Refining an antibody against a LytTR family domain

A histidine sits between aspartates at the start of a strand in our target, a LytTR family DNA-binding domain-containing protein from Bacillota. All structures and binding effects here are computed rather than measured, and may be mistaken.

Target: MINFDDIVMFEKNSRAVNLYTKDHDIIKFYENFDDLDSRIPPNFFKTYKSYIVNLKLIHKVIPTSKSSLEIKFINFQESATLSK

Starting antibody Fv: VH: EVQLVESGGGLVQPGGSLRLSCAASGFTISTGLMHWVRQAPGKGLEWVSAISPKLGTTYYADSVKGRFTISRDNSKNTLYLQMNSLRAEDTAVYYCARPDPSDPYRGWLFAVWGQGTLVTVSS VL: DIQMTQSPSSLSASVGDRVTITCQASQDIWDYLNWYQQKPGKAPKLLIYDATKLQTGVPSRFSGSGSGTDFTFTISSLQPEDIATYYCQQDERRDVTFGQGTKVEIK

Predicted complex (target, then binder):
């Protein structure tokens, strides 16, 4: 069992979902992102199609172009992209 | 006292194999990322591999991916690096390293280091 | 990957001198920059993390500054025991990289 507070983000990668933890674990599973989003706490935010991020663990949001942002997390090297 | 001690280094021919060990004391290796970092003679530092504390998620530098395997034995409080298909450019002192046990989430901050073990790959 | 370039590659200075080493990242790494000291025959030792923060037990003559792509490491008054090679390291990305090192010697 994984505590939601320990989840940094979910990343959709083709058919798989990658779950990233504060302990630097990556857990791969297969699930529809909309179904997943409906079952997780409200402090998680779906960025468009590719990421669901833990708002509590966001460190910085950085513009990378006119239409995209990079979301950096506390003590973490992976980031999420928010398009549009 | 927090300490890391590497062993298993030696002379090996190209294409050979070697397993390094890193014995930890003063903390439990399952509390933070554990790393291997190497330094070729007279050269700078190069990160090699890491393993996560809980589920054992592994990370590798591109230069070693497919040839090296990081692992740990929590019951022995020991980190390992299995090195296969060794090349001359793998010649280096190999250090194990980790973040401060009191602040383990900053996973790629190398606050604790061993003294290193020399691996020489030569014909 | 993110390339880290240090300047100078080596320097000689007298005891008591102010020593400055620079480190440049090939892209913005914000404050994800750490400094290590490596004395001859020894493992590296963490001195500065997050660009400016002094690791516990490190003498206050060591300091760091900068953000983004340009970083500076300073020894305010060089001591004989500071003979070492100094490395910067970024941890903005998982594929962490080190600068090539700066060797500091006493004249």

HC and LC mark the antibody's heavy and light chains, each numbered sequentially, and residues without either label belong to the target. Each design builds on the best design so far and is compared with it.

Do HC Lys54Asn and HC Gly107Asn weaken or strengthen the predicted grip? The lysine forms a salt bridge with Asp23, and the glycine grazes His24.

Result: They weaken it. The complex cannot be placed reliably. Lost charge pairing or crowding near His24 could be responsible.

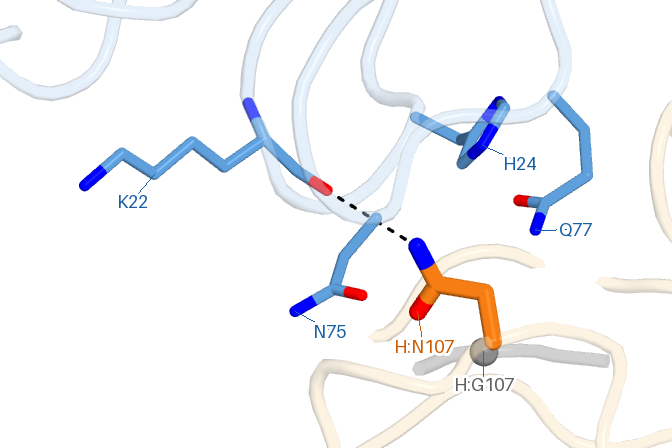
HC Gly107Asn near Lys22, His24, Asn75 and Gln77, with old side chains gray, new ones orange and target residues blue. Here and below, any dashes link polar atoms that lie close in one sampled model; the text goes by what most predictions agree on, which may be fewer bonds.

Are LC Arg93Met and LC Arg94Asn likely to hurt the interaction? In CDR-L3, the first arginine brushes Gln77, while the second rests against it and pairs with Glu78.

Result: Yes, a large loss is predicted. The binding arrangement becomes uncertain, plausibly because the acidic Glu78 loses its positive partner.

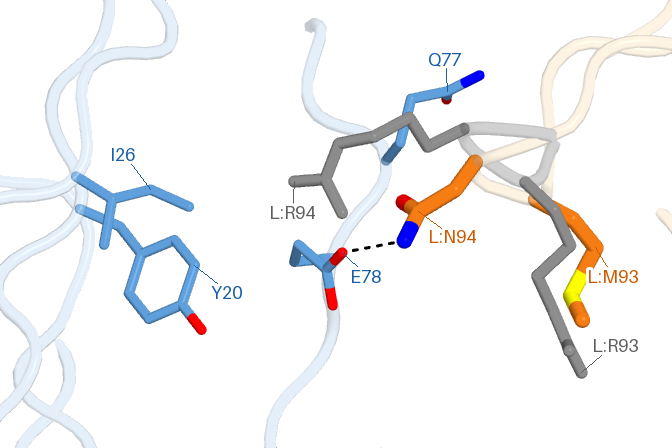
LC Arg93Met and LC Arg94Asn near Ile26, Gln77 and Glu78.

Are HC Ser52Asn and HC Tyr105Ala bad news for binding? The serine hydrogen-bonds to Asp25. The tyrosine, in CDR-H3, lies against Lys22 and makes a backbone hydrogen bond with His24.

Result: Yes, predicted binding suffers badly. No dependable complex emerges. Alanine gives up the ring's broad surface, and asparagine may crowd Asp25.

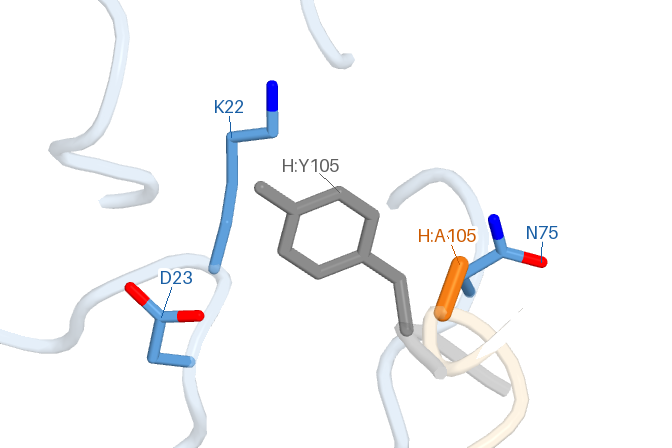
HC Tyr105Ala, overlaid on the earlier pose, near Lys22, Asp23 and Asn75.

Do HC Ser52His, HC Lys54Arg and HC Thr57Leu make a stronger binder? In CDR-H2, the serine and threonine hydrogen-bond to Asp25, and the lysine pairs with Asp23.

Result: No, a much weaker one is predicted, with no trustworthy placement. Arginine keeps the charge, so added bulk and lost hydroxyls seem likelier causes.

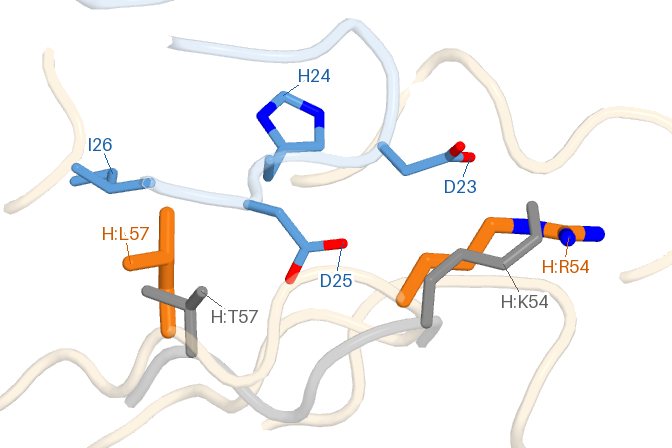
HC Thr57Leu and HC Lys54Arg, overlaid on the earlier pose, beside Asp23 through Ile26.

Do HC Lys54Gln and HC Leu55Met compromise recognition? The lysine pairs with Asp23, while the leucine touches Ile27 and holds Asp25 through packing and a backbone hydrogen bond.

Result: Yes, predicted recognition declines, and the pose is unresolved. Another neutral replacement for the lysine suggests its charge matters, though methionine may contribute.

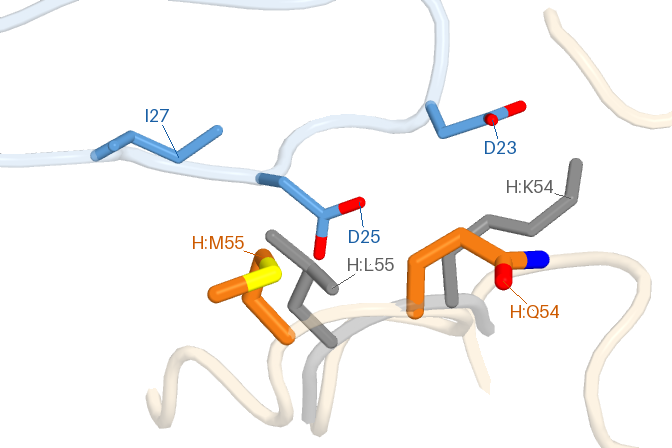
HC Lys54Gln and HC Leu55Met near Asp23, Asp25 and Ile27.

Do HC Leu55Val, LC Tyr32Glu and LC Glu92Asp loosen or tighten the grip? The leucine lies on Asp25 and Ile27, and the tyrosine skims His59, Lys72 and Phe73. The glutamate pairs with Lys72 but sits near the like-charged Glu70.

Result: They tighten the predicted grip, and all are carried forward. Valine keeps the leucine's contacts, and LC Glu32 only grazes His59 and Lys60. LC Asp92 keeps the salt bridge and adds a backbone hydrogen bond with Lys72, and its shorter reach may ease repulsion from Glu70. Asp25 gains a backbone hydrogen bond with HC Lys54 but loses its bond to HC Thr57.

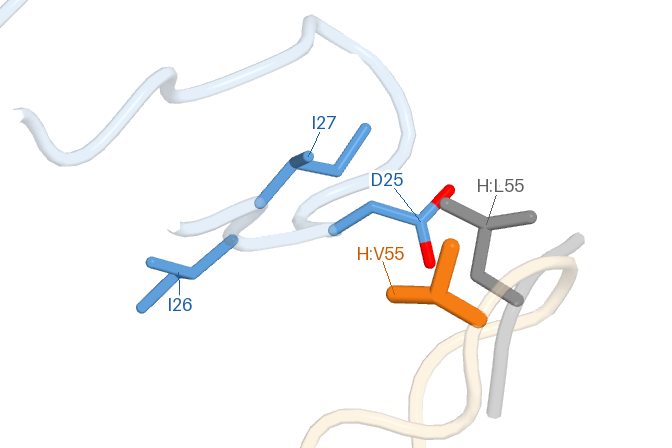
HC Leu55Val beside Asp25, Ile26 and Ile27.

Would HC Tyr105Arg and HC Arg106Gly harm the interaction? The tyrosine covers Lys22 and Asp23 and bonds with His24, while the arginine leans on and hydrogen-bonds to Asn75.

Result: Yes, they are expected to hurt. The new arginine merely brushes His24, and glycine makes no lasting contact, so CDR-H3 probably loses much of its hold.

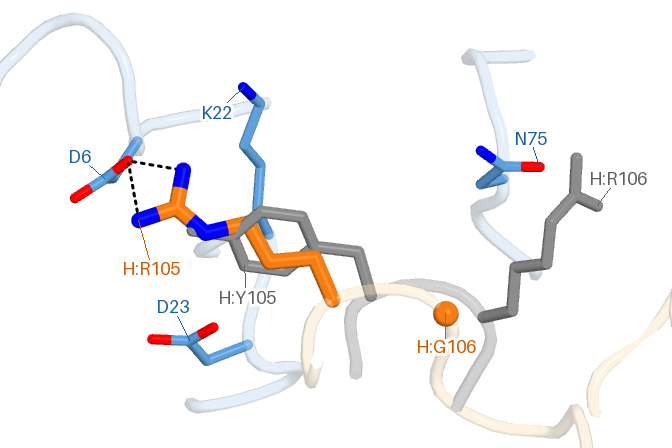
HC Tyr105Arg and HC Arg106Gly near Asp6, Lys22, Asp23 and Asn75.

Do LC Trp30Asp and LC Arg93Trp spell trouble? The tryptophan, in CDR-L1, rests on Lys60 and Ile62. The arginine now pairs with Glu70, despite nearby Lys72.

Result: Yes, predicted binding falls sharply. Aspartate hydrogen-bonds to His59 and the new tryptophan touches Glu70, apparently poor substitutes for hydrophobic packing and a salt bridge.

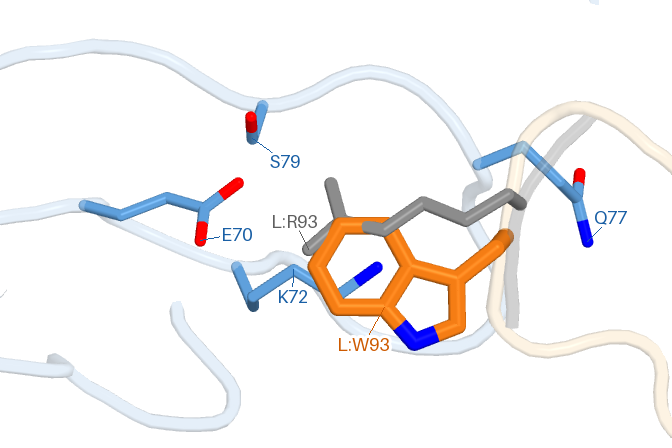
LC Arg93Trp among Glu70, Lys72, Gln77 and Ser79.

Is the design with HC Trp108Phe and LC Asp31Glu a stronger binder? The tryptophan sits against Gln77 and hydrogen-bonds to it, while the aspartate has no stable contact.

Result: Yes, it is predicted to be stronger, and both changes stay. Phenylalanine nestles against His24 and Gln77, and the longer glutamate reaches a hydrogen bond with His59 and a salt bridge with Lys60. These gains seem to outweigh losing the tryptophan's hydrogen bond and that of HC Tyr105 with His24.

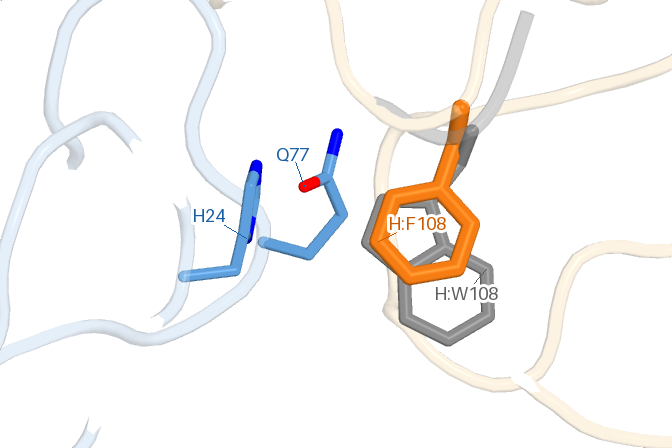
HC Trp108Phe beside His24 and Gln77.

Do HC Phe108Leu and LC Glu32Asp impair recognition? The phenylalanine contacts His24 and Gln77, and the glutamate only skims His59.

Result: Yes, predicted recognition drops. Leucine keeps only Gln77, and aspartate loses touch. Although HC Tyr105 and LC Arg94 gain hydrogen bonds with His24, a flat ring probably suits this spot better.

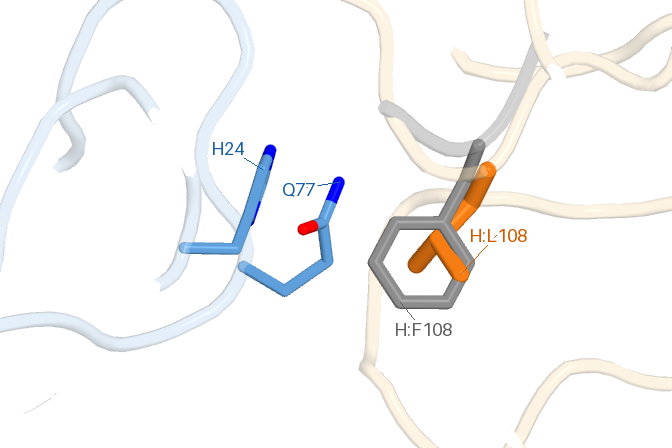
HC Phe108Leu beside His24 and Gln77.

Do HC Thr57Phe, HC Tyr59Phe and LC Arg94Thr weaken or strengthen the grip? The threonine and tyrosine touch Ile26 and hydrogen-bond to the backbone of Ile26 and His24, respectively. The arginine pairs with Glu78.

Result: They greatly weaken the predicted grip, leaving the pose in doubt. Phenylalanine has no hydroxyl to offer the strand, and threonine has no charge for Glu78, so any could contribute.

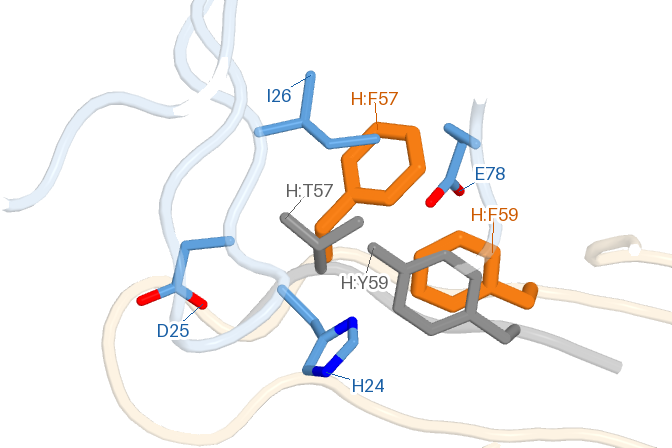
HC Thr57Phe and HC Tyr59Phe near His24, Asp25, Ile26 and Glu78.

Are LC Glu31Asp and LC Asp91Asn likely to hurt? The glutamate engages His59 and Lys60, and the aspartate makes a backbone hydrogen bond with Gln77.

Result: No, the predicted interaction stays about the same, and neither change is kept. Asparagine preserves the backbone bond, but LC Asp31 just grazes His59. The contacts do not explain why losing the salt bridge costs so little.

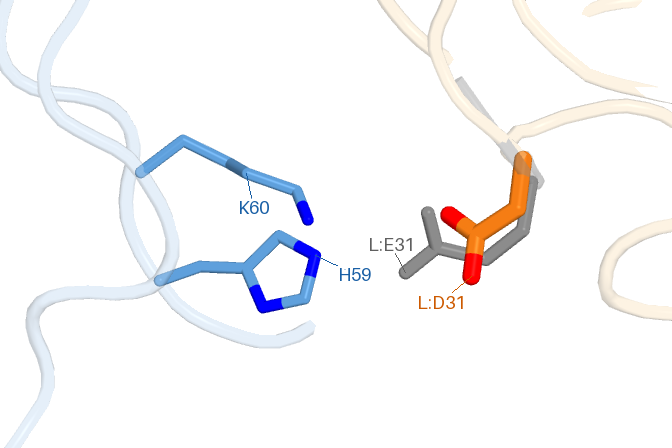
LC Glu31Asp near His59 and Lys60.

Are HC Ser52Gly and LC Asp91Thr bad news? The serine touches and hydrogen-bonds to Asp25, while the aspartate has its backbone bond with Gln77.

Result: No, predicted binding rises, and both are carried forward. Threonine keeps the Gln77 bond. Glycine hardly meets Asp25, but HC Gly56 and HC Thr57 gain hydrogen bonds to it, while HC Tyr59 slips off Ile26. Removing the serine side chain may let the loop close around the carboxylate.

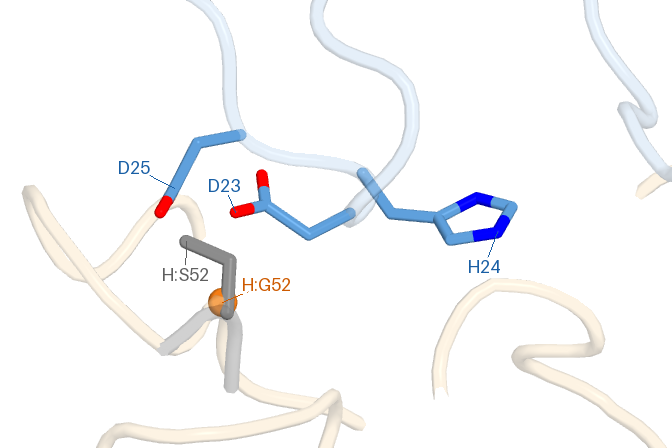
HC Ser52Gly near Asp23, His24 and Asp25.

Do HC Gly107Arg and LC Arg93Ile give a stronger binder? The glycine brushes His24, and the arginine pairs with Glu70, close to Lys72.

Result: No, a far weaker one is predicted, with no convincing complex. Arginine may not fit where glycine sat, and isoleucine cannot balance Glu70.

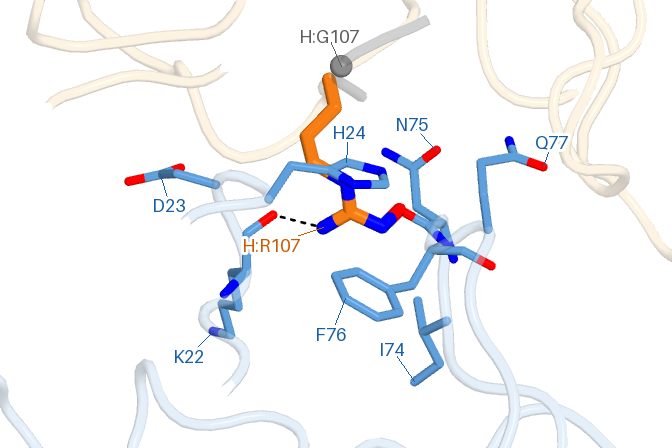
HC Gly107Arg near Lys22, His24, Asn75 and Gln77.

Do HC Val55Leu, HC Tyr105Arg and LC Thr91Ser compromise recognition? The valine contacts Asp25 and Ile27, and the threonine bonds with Gln77. The tyrosine covers Lys22 and Asp23 and again bonds with His24.

Result: Yes, predicted recognition is severely compromised. Leucine and serine preserve their predecessors' contacts, but arginine only skims His24 and Asn75, making the missing ring the main suspect.

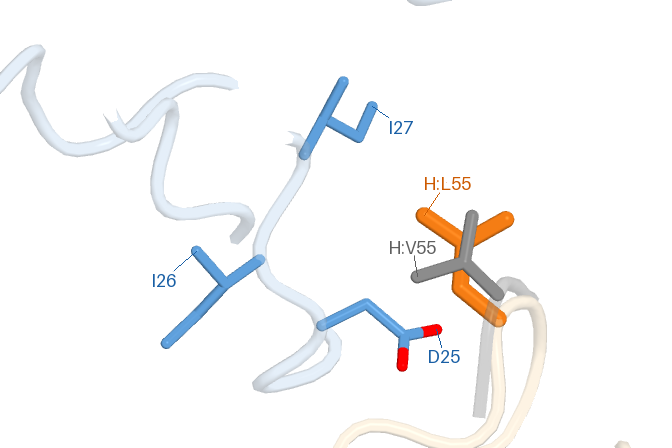
HC Val55Leu beside Asp25, Ile26 and Ile27.

Do HC Leu33Asn and HC Gly56Lys loosen or tighten the grip? The leucine, in CDR-H1, rests on His24, and the glycine makes a backbone hydrogen bond with Asp25.

Result: They loosen the predicted grip greatly. Both contacts persist, so they do not explain the drop. Lysine might strain the loop, or polar asparagine might suit the histidine's surroundings poorly.

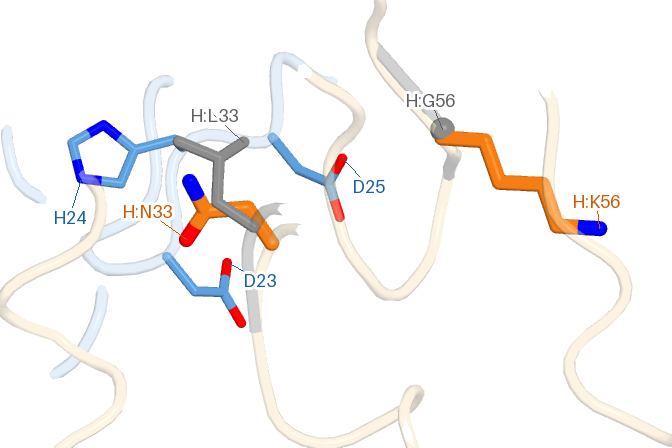
HC Leu33Asn and HC Gly56Lys near Asp23, His24 and Asp25.

The best design overall carries HC Ser52Gly, Leu55Val and Trp108Phe with LC Asp31Glu, Tyr32Glu, Asp91Thr and Glu92Asp. It is predicted to bind far better than the start, with a confidently modelled interface.

Final design: VH: EVQLVESGGGLVQPGGSLRLSCAASGFTISTGLMHWVRQAPGKGLEWVSAIGPKVGTTYYADSVKGRFTISRDNSKNTLYLQMNSLRAEDTAVYYCARPDPSDPYRGFLFAVWGQGTLVTVSS VL: DIQMTQSPSSLSASVGDRVTITCQASQDIWEELNWYQQKPGKAPKLLIYDATKLQTGVPSRFSGSGSGTDFTFTISSLQPEDIATYYCQQTDRRDVTFGQGTKVEIK

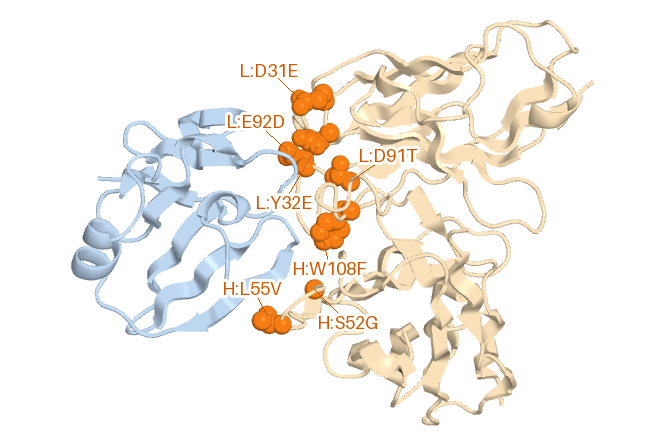
The final complex, with the target pale blue, the binder pale orange and changed side chains as orange spheres.

What does this target want? Changes always came in groups, so individual preferences are inferred. Along His24 to Ile27, the predictions favor a compact CDR-H2 rich in hydrogen bonds: glycine at HC 52 and 56, a hydrophobic residue at HC 55, and hydroxyls at HC 57 and 59. They favor leucine at HC 33 and phenylalanine at HC 108 against His24, tyrosine at HC 105 over Lys22 and Asp23, arginine at HC 106 for Asn75, and tryptophan at LC 30 on Lys60 and Ile62.

Around these, they favor opposite charges: HC Lys54 for Asp23, LC Asp92 for Lys72, LC Arg93 for Glu70 and LC Arg94 for Glu78. LC 31 and 91 appear more forgiving. The predictions argue against enlarging HC 52, 56 or 107, removing the rings at HC 105, HC 108 or LC 30, and neutralizing the positive residues that face the target's acids.